# A nanobody against a bacterial DnaJ domain

A lone histidine sits on a loop in an otherwise helical site on the target, a bacterial DnaJ domain-containing protein. An aspartate lies close by, with lysines and hydrophobic side chains on the neighbouring helices.

Target sequence: KESEQIKIDKAYKLLNVSQGEELSEIKKRFKKLLYKYHPDRVYNQGQEVVDKYTLTFQSIQAAFETIQADKSTQTTLRAS

Starting nanobody: QVQLVESGGGLVQPGGSLRLSCVASGFTSSDYSTNWFRQAPGKEREFVAGVWDDEGPTYYADSVKGRFTVSRDDAKNTVYLQMNSLKPEDTGVYYCKRLNLLTGAPLWGQGTQVTVSS

All structures, and all judgments of whether binding rose, fell or held, came from computation rather than experiment. Residues are numbered sequentially along each chain, not by an antibody scheme. Every mutation was in the binder, and each variant was built on and compared with the template, the best design up to that point.

## CDR2 and the helix before the loop

W52F replaced a CDR2 tryptophan that rested against target L34, Y35 and H38. It was predicted to boost binding greatly and became the template. The phenylalanine kept those partners and added target K31, while binder F47 reached target Y43, although binder R45 and D53 lost contacts. The smaller ring probably let the surfaces settle together better.

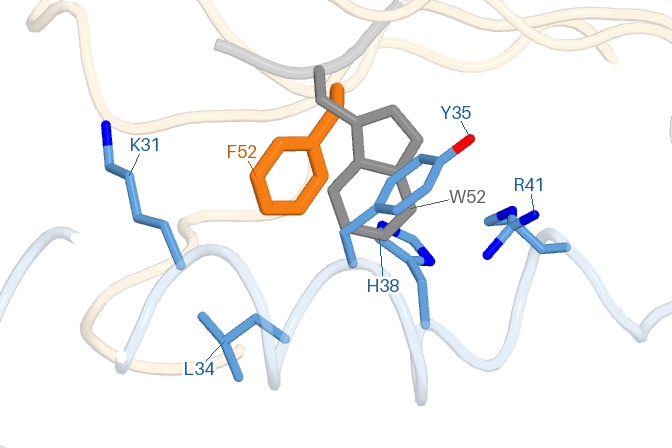
W52F beside target K31, L34, Y35, H38 and R41, with the old side chain gray, the new one orange and target residues blue. Here and below, any dashes link polar atoms that lie close in one sampled model; the text follows the consensus of the predictions, so the two can differ.

Y32T changed a CDR1 tyrosine with no lasting target contact, and P57R a CDR2 proline lying against target Y35. Predicted binding was stronger, and both were carried forward. The threonine made no steady contact, but the arginine lay along target K32 and Y35, and binder F52 shifted from target K31 and L34 toward D40 and R41. Arginine's reach may have helped, though neither mutation was tested alone.

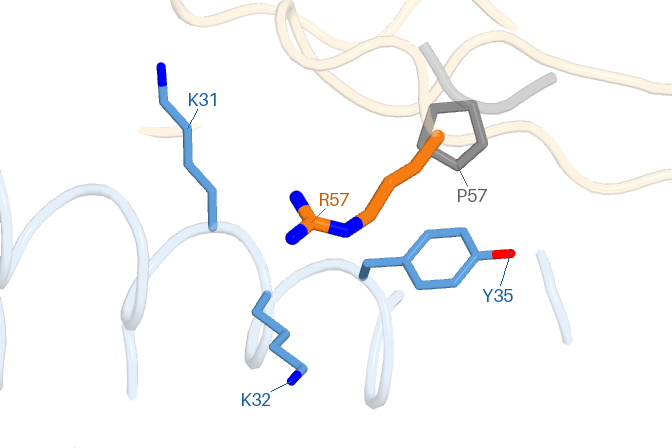
P57R with target K31, K32 and Y35.

E55G removed a CDR2 glutamate that only grazed target K28 and K31. It was predicted to be strongly deleterious. The glycine had no steady partner, so direct contacts explain little; losing negative charge near the lysines, or loosening the loop, may have mattered.

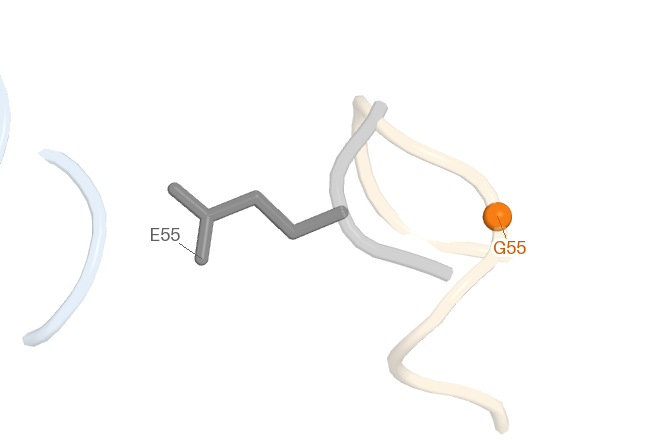
E55G, with the old binder laid onto the new pose and no target residue near enough to draw.

## The lysine patch and the histidine loop

D31T altered the CDR1 aspartate that formed salt bridges with target K27 and K31. It came with L101I in CDR3, where leucine touched target L34 and its backbone hydrogen-bonded to Q61. Predicted binding was far weaker, and the complex could not be modelled reliably. Lost charge or branching close to the backbone could have been responsible.

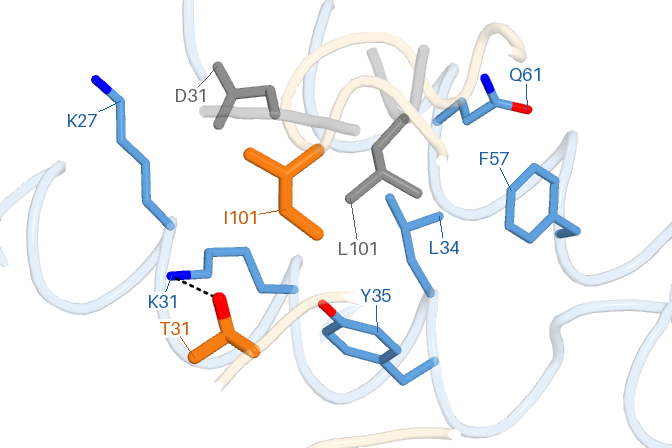
L101I and D31T with target K27, K31, L34, Y35, F57 and Q61.

N35Y replaced a CDR1 asparagine hydrogen-bonded to target D40, and L99I a CDR3 leucine against target F57. The pair was predicted to diminish binding sharply. No dependable binding geometry emerged; a tyrosine may be too large for the space beside the aspartate.

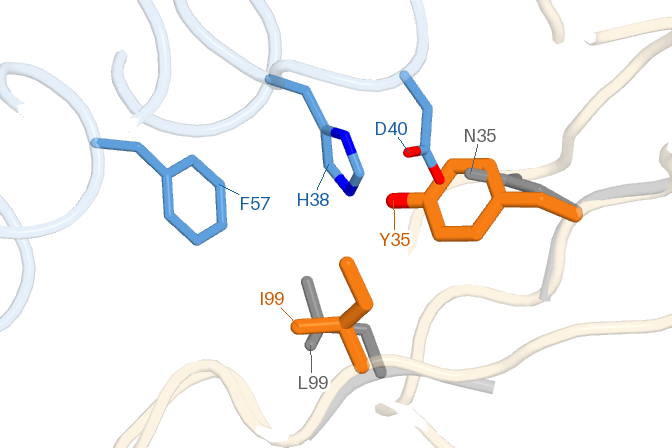
L99I and N35Y laid onto the earlier design's pose, with target H38, D40 and F57.

D31E lengthened the acid paired with target K27 and K31, while D54Y replaced a CDR2 aspartate also paired with K31. Predicted binding fell steeply. The glutamate kept its salt bridges, and the tyrosine touched and hydrogen-bonded to K31, but binder R57 left target K32. A neutral ring was perhaps a poor substitute for charge.

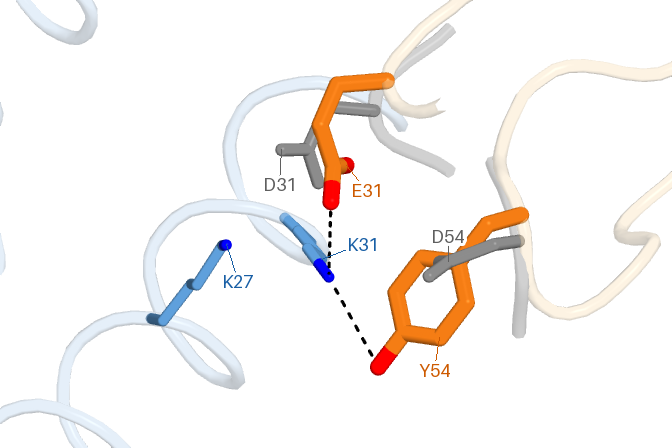
D31E and D54Y with target K27 and K31.

N35W changed the hydrogen-bond partner of target D40, alongside D53T at a CDR2 aspartate that brushed target K31 and Y35. This was predicted to be highly deleterious. The binder's placement became uncertain, as with tyrosine at position 35, again suggesting little room for a ring.

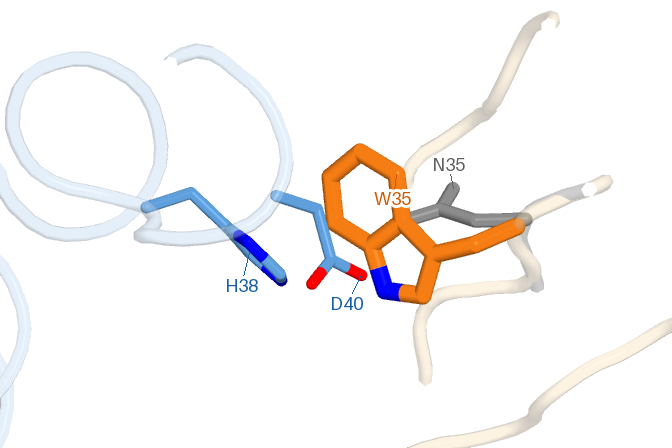
N35W laid onto the earlier design's pose, with target H38 and D40.

S33N replaced the CDR1 serine hydrogen-bonded to target H38, and K97H the CDR3 lysine forming a salt bridge with D40. Predicted binding was much weaker, with no trustworthy model of the complex. Histidine is shorter than lysine and mostly uncharged, and asparagine is bulkier than serine, so either could have upset the hold on the loop.

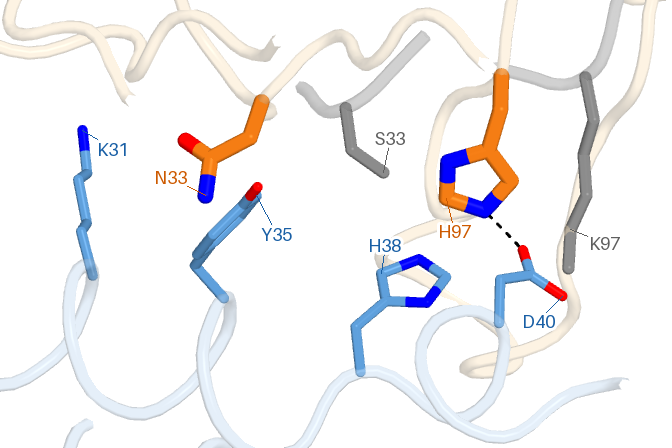
S33N and K97H with target K31, Y35, H38 and D40.

## The CDR3 edge and the aromatic contacts

G104S added a side chain to a CDR3 glycine that skimmed target Q61. It was predicted to diminish binding. The serine did hydrogen-bond to Q61, but that gain may have been outweighed by losing glycine's backbone freedom.

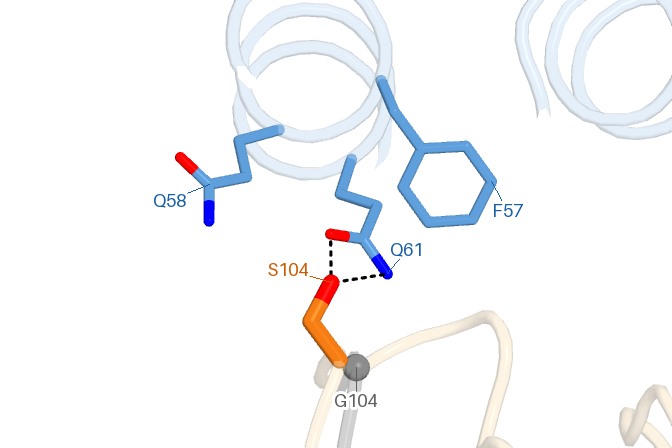
G104S with target F57, Q58 and Q61.

F52L replaced the ring set against target Y35, H38, D40 and R41, and D53L the aspartate lightly touching target K31 and Y35. Together they were predicted to be severely deleterious. No convincing arrangement was found, possibly because leucine lacks the ring's broad face or because another acid near the lysines was gone.

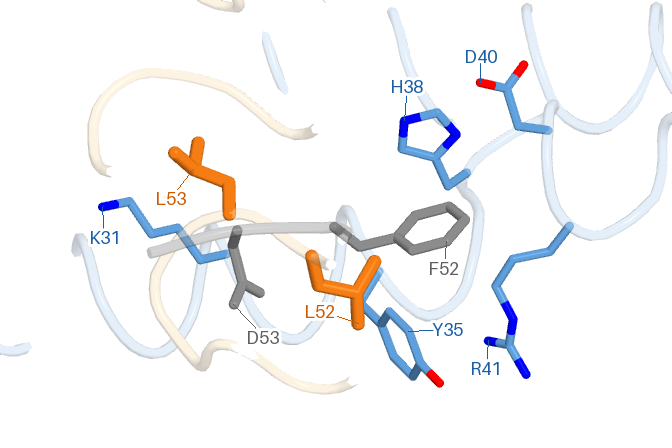
F52L and D53L laid onto the earlier design's pose, with target K31, Y35, H38, D40 and R41.

D31Y replaced the partner of target K27 and K31, and T58N a CDR2 threonine whose backbone hydrogen-bonded to target Y35. Predicted binding dropped far below the template's. The tyrosine lay against target F30 and K31, the asparagine had no steady partner, and binder R57 lost its contacts. New contacts from binder S30, D54 and L101 apparently did not compensate for these losses and the missing salt bridges.

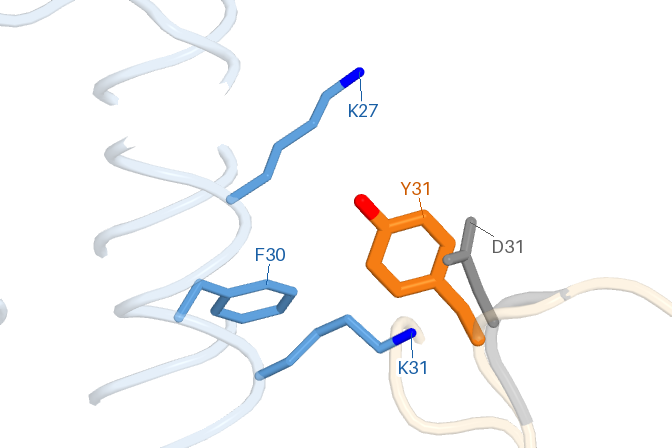
D31Y with target K27, F30 and K31.

R57L changed the arginine along target K32 and Y35, and Y59K a CDR2 tyrosine against target R41. The variant was predicted to diminish binding greatly. The leucine merely brushed R41, and binder T58 lost its hydrogen bond to Y35. The lysine still touched R41, but brought like charges together, a plausible further cost.

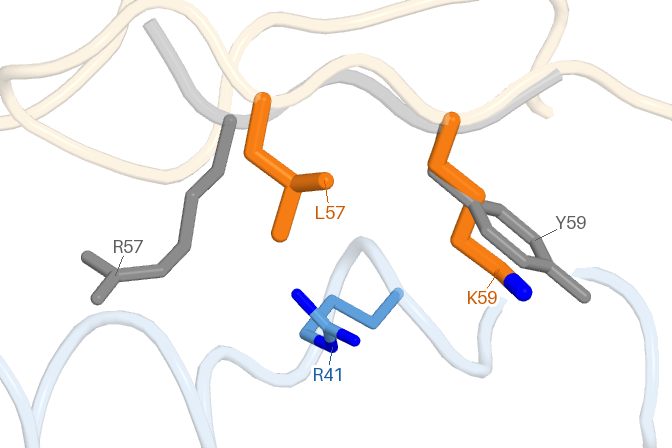
R57L and Y59K with target R41, the old binder laid onto the new pose.

## The periphery and the hydrophobic patch

T28P in CDR1 and P106S in CDR3 changed residues with no persistent target contact. The pair was predicted to be beneficial and joined the template. Neither new residue engaged the target steadily, so contacts do not explain the gain; moving the proline constraint from one loop to another may have altered their shapes.

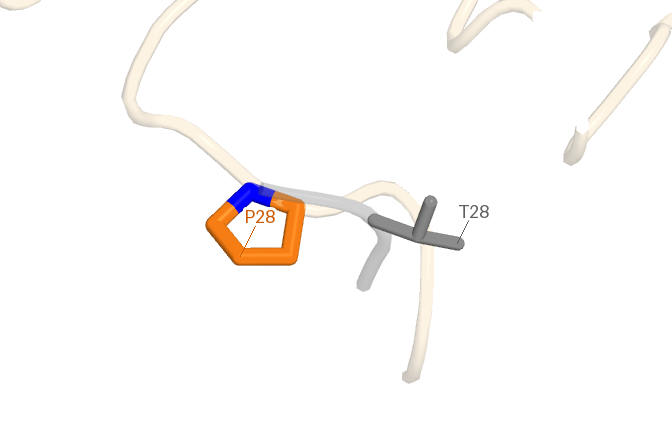
T28P, with no target residue near enough to draw.

Y59Q replaced the ring against target R41, and L101M the leucine at target L34 and Q61. Predicted binding was far weaker. Yet the methionine kept the leucine's contacts, and the glutamine added hydrogen bonds to R41. The contacts leave this unexplained, although both side chains are more flexible than those they replaced.

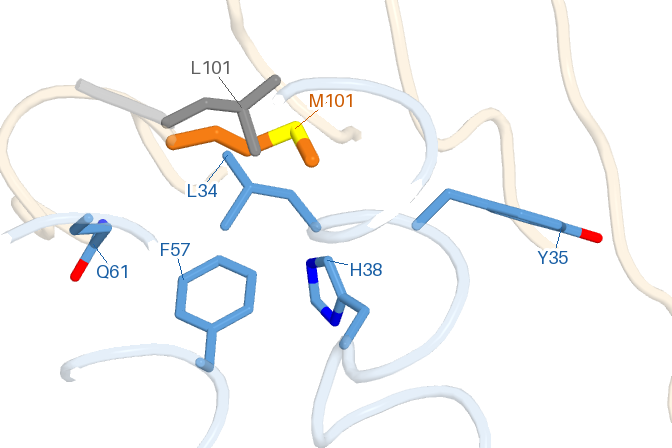
L101M with target L34, Y35, H38, F57 and Q61.

F52L again replaced the ring beside target H38, now with L102R at the CDR3 leucine against target F30 and F64. This was predicted to be strongly deleterious. The new leucine lost target D40, binder R57 lost target K32, and the arginine left the phenylalanines, making a backbone hydrogen bond to Q61. Reduced packing at either mutated position could account for the result.

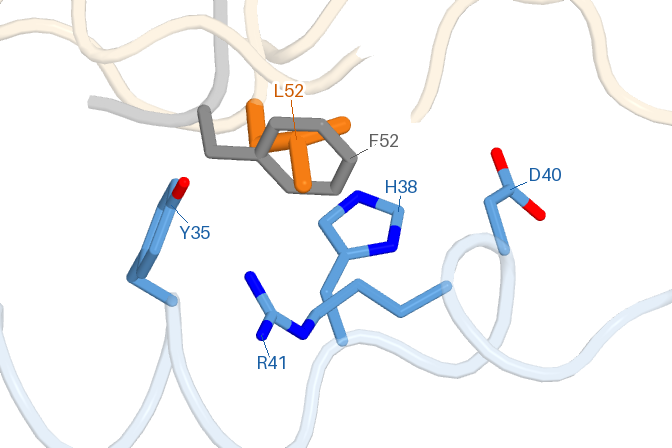
F52L with target Y35, H38, D40 and R41.

R57E reversed the charge beside target K32 and Y35, while S106D changed a serine with no steady partner. Predicted binding was weaker. The glutamate kept Y35 but lost K32 despite their opposite charges, and the aspartate found no partner. Reach may matter more than charge at binder position 57.

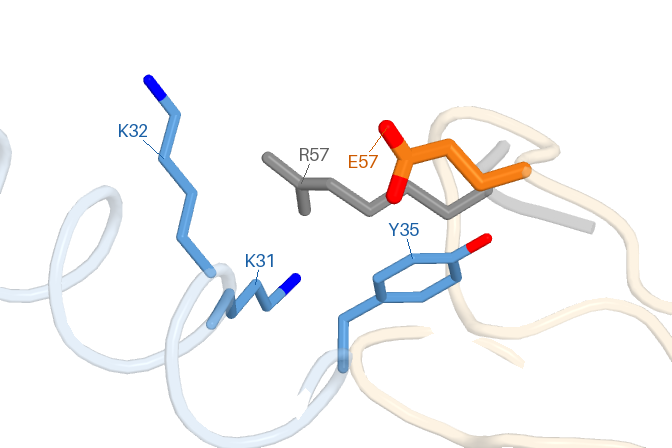
R57E with target K31, K32 and Y35.

D54S removed an acid paired with target K31, and L102D replaced the leucine against target F30 and F64. They were predicted to diminish binding heavily. The serine only grazed K31, the aspartate only grazed Q61, and binder D31 lost its salt bridge to K27. Both charge pairing and hydrophobic burial probably suffered.

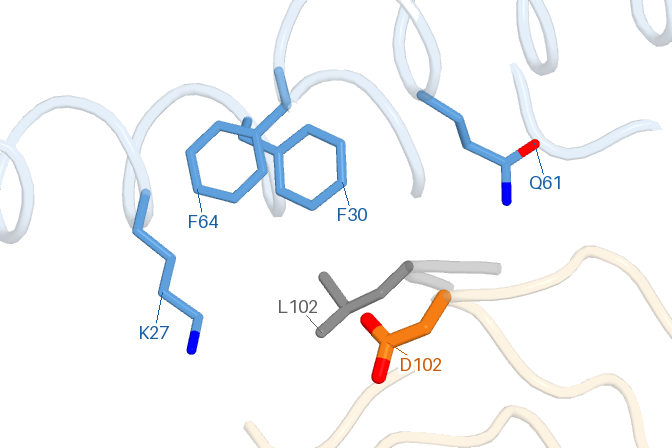
L102D with target K27, F30, Q61 and F64.

## The interface as a whole

The best design carried T28P, Y32T, W52F, P57R and P106S. Its predicted binding was far stronger than the starting nanobody's, and its interface was modelled with confidence.

Final nanobody: QVQLVESGGGLVQPGGSLRLSCVASGFPSSDTSTNWFRQAPGKEREFVAGVFDDEGRTYYADSVKGRFTVSRDDAKNTVYLQMNSLKPEDTGVYYCKRLNLLTGASLWGQGTQVTVSS

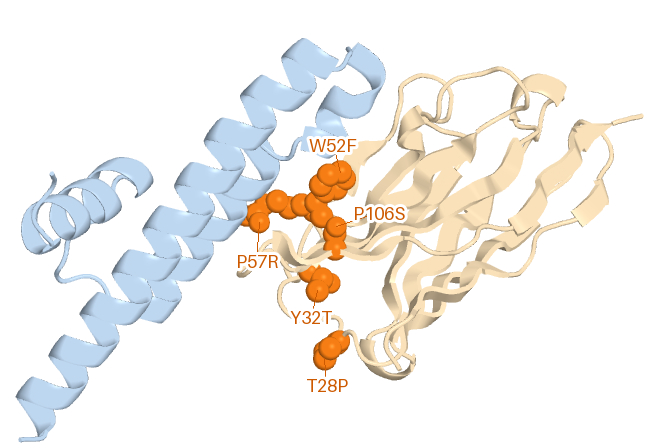
The final complex, with the target pale blue, the binder pale orange and side chains differing from the start as orange spheres.

The predictions favored acids facing the target's lysines: binder D31 and D54 forming salt bridges, with E55 nearby. At the target loop they favored small polar S33 and N35 against H38 and D40, plus K97's positive charge. Phenylalanine suited binder position 52 better than tryptophan, flanked by R57 along target K32 and Y35, and Y59 against R41. Framework F37 and F47 covered target D40 and Y43, though they were never varied. In CDR3, leucines 99, 101 and 102 met target F57, L34 and the F30/F64 pair, respectively.

The predictions argued against rings at binder position 35, charge at 102, serine at 104 and removing acids near the lysines. Extra hydrogen bonds did not guarantee better predicted binding. Most mutations came in pairs, so the evidence for individual positions is firmest at 52, 55 and 104.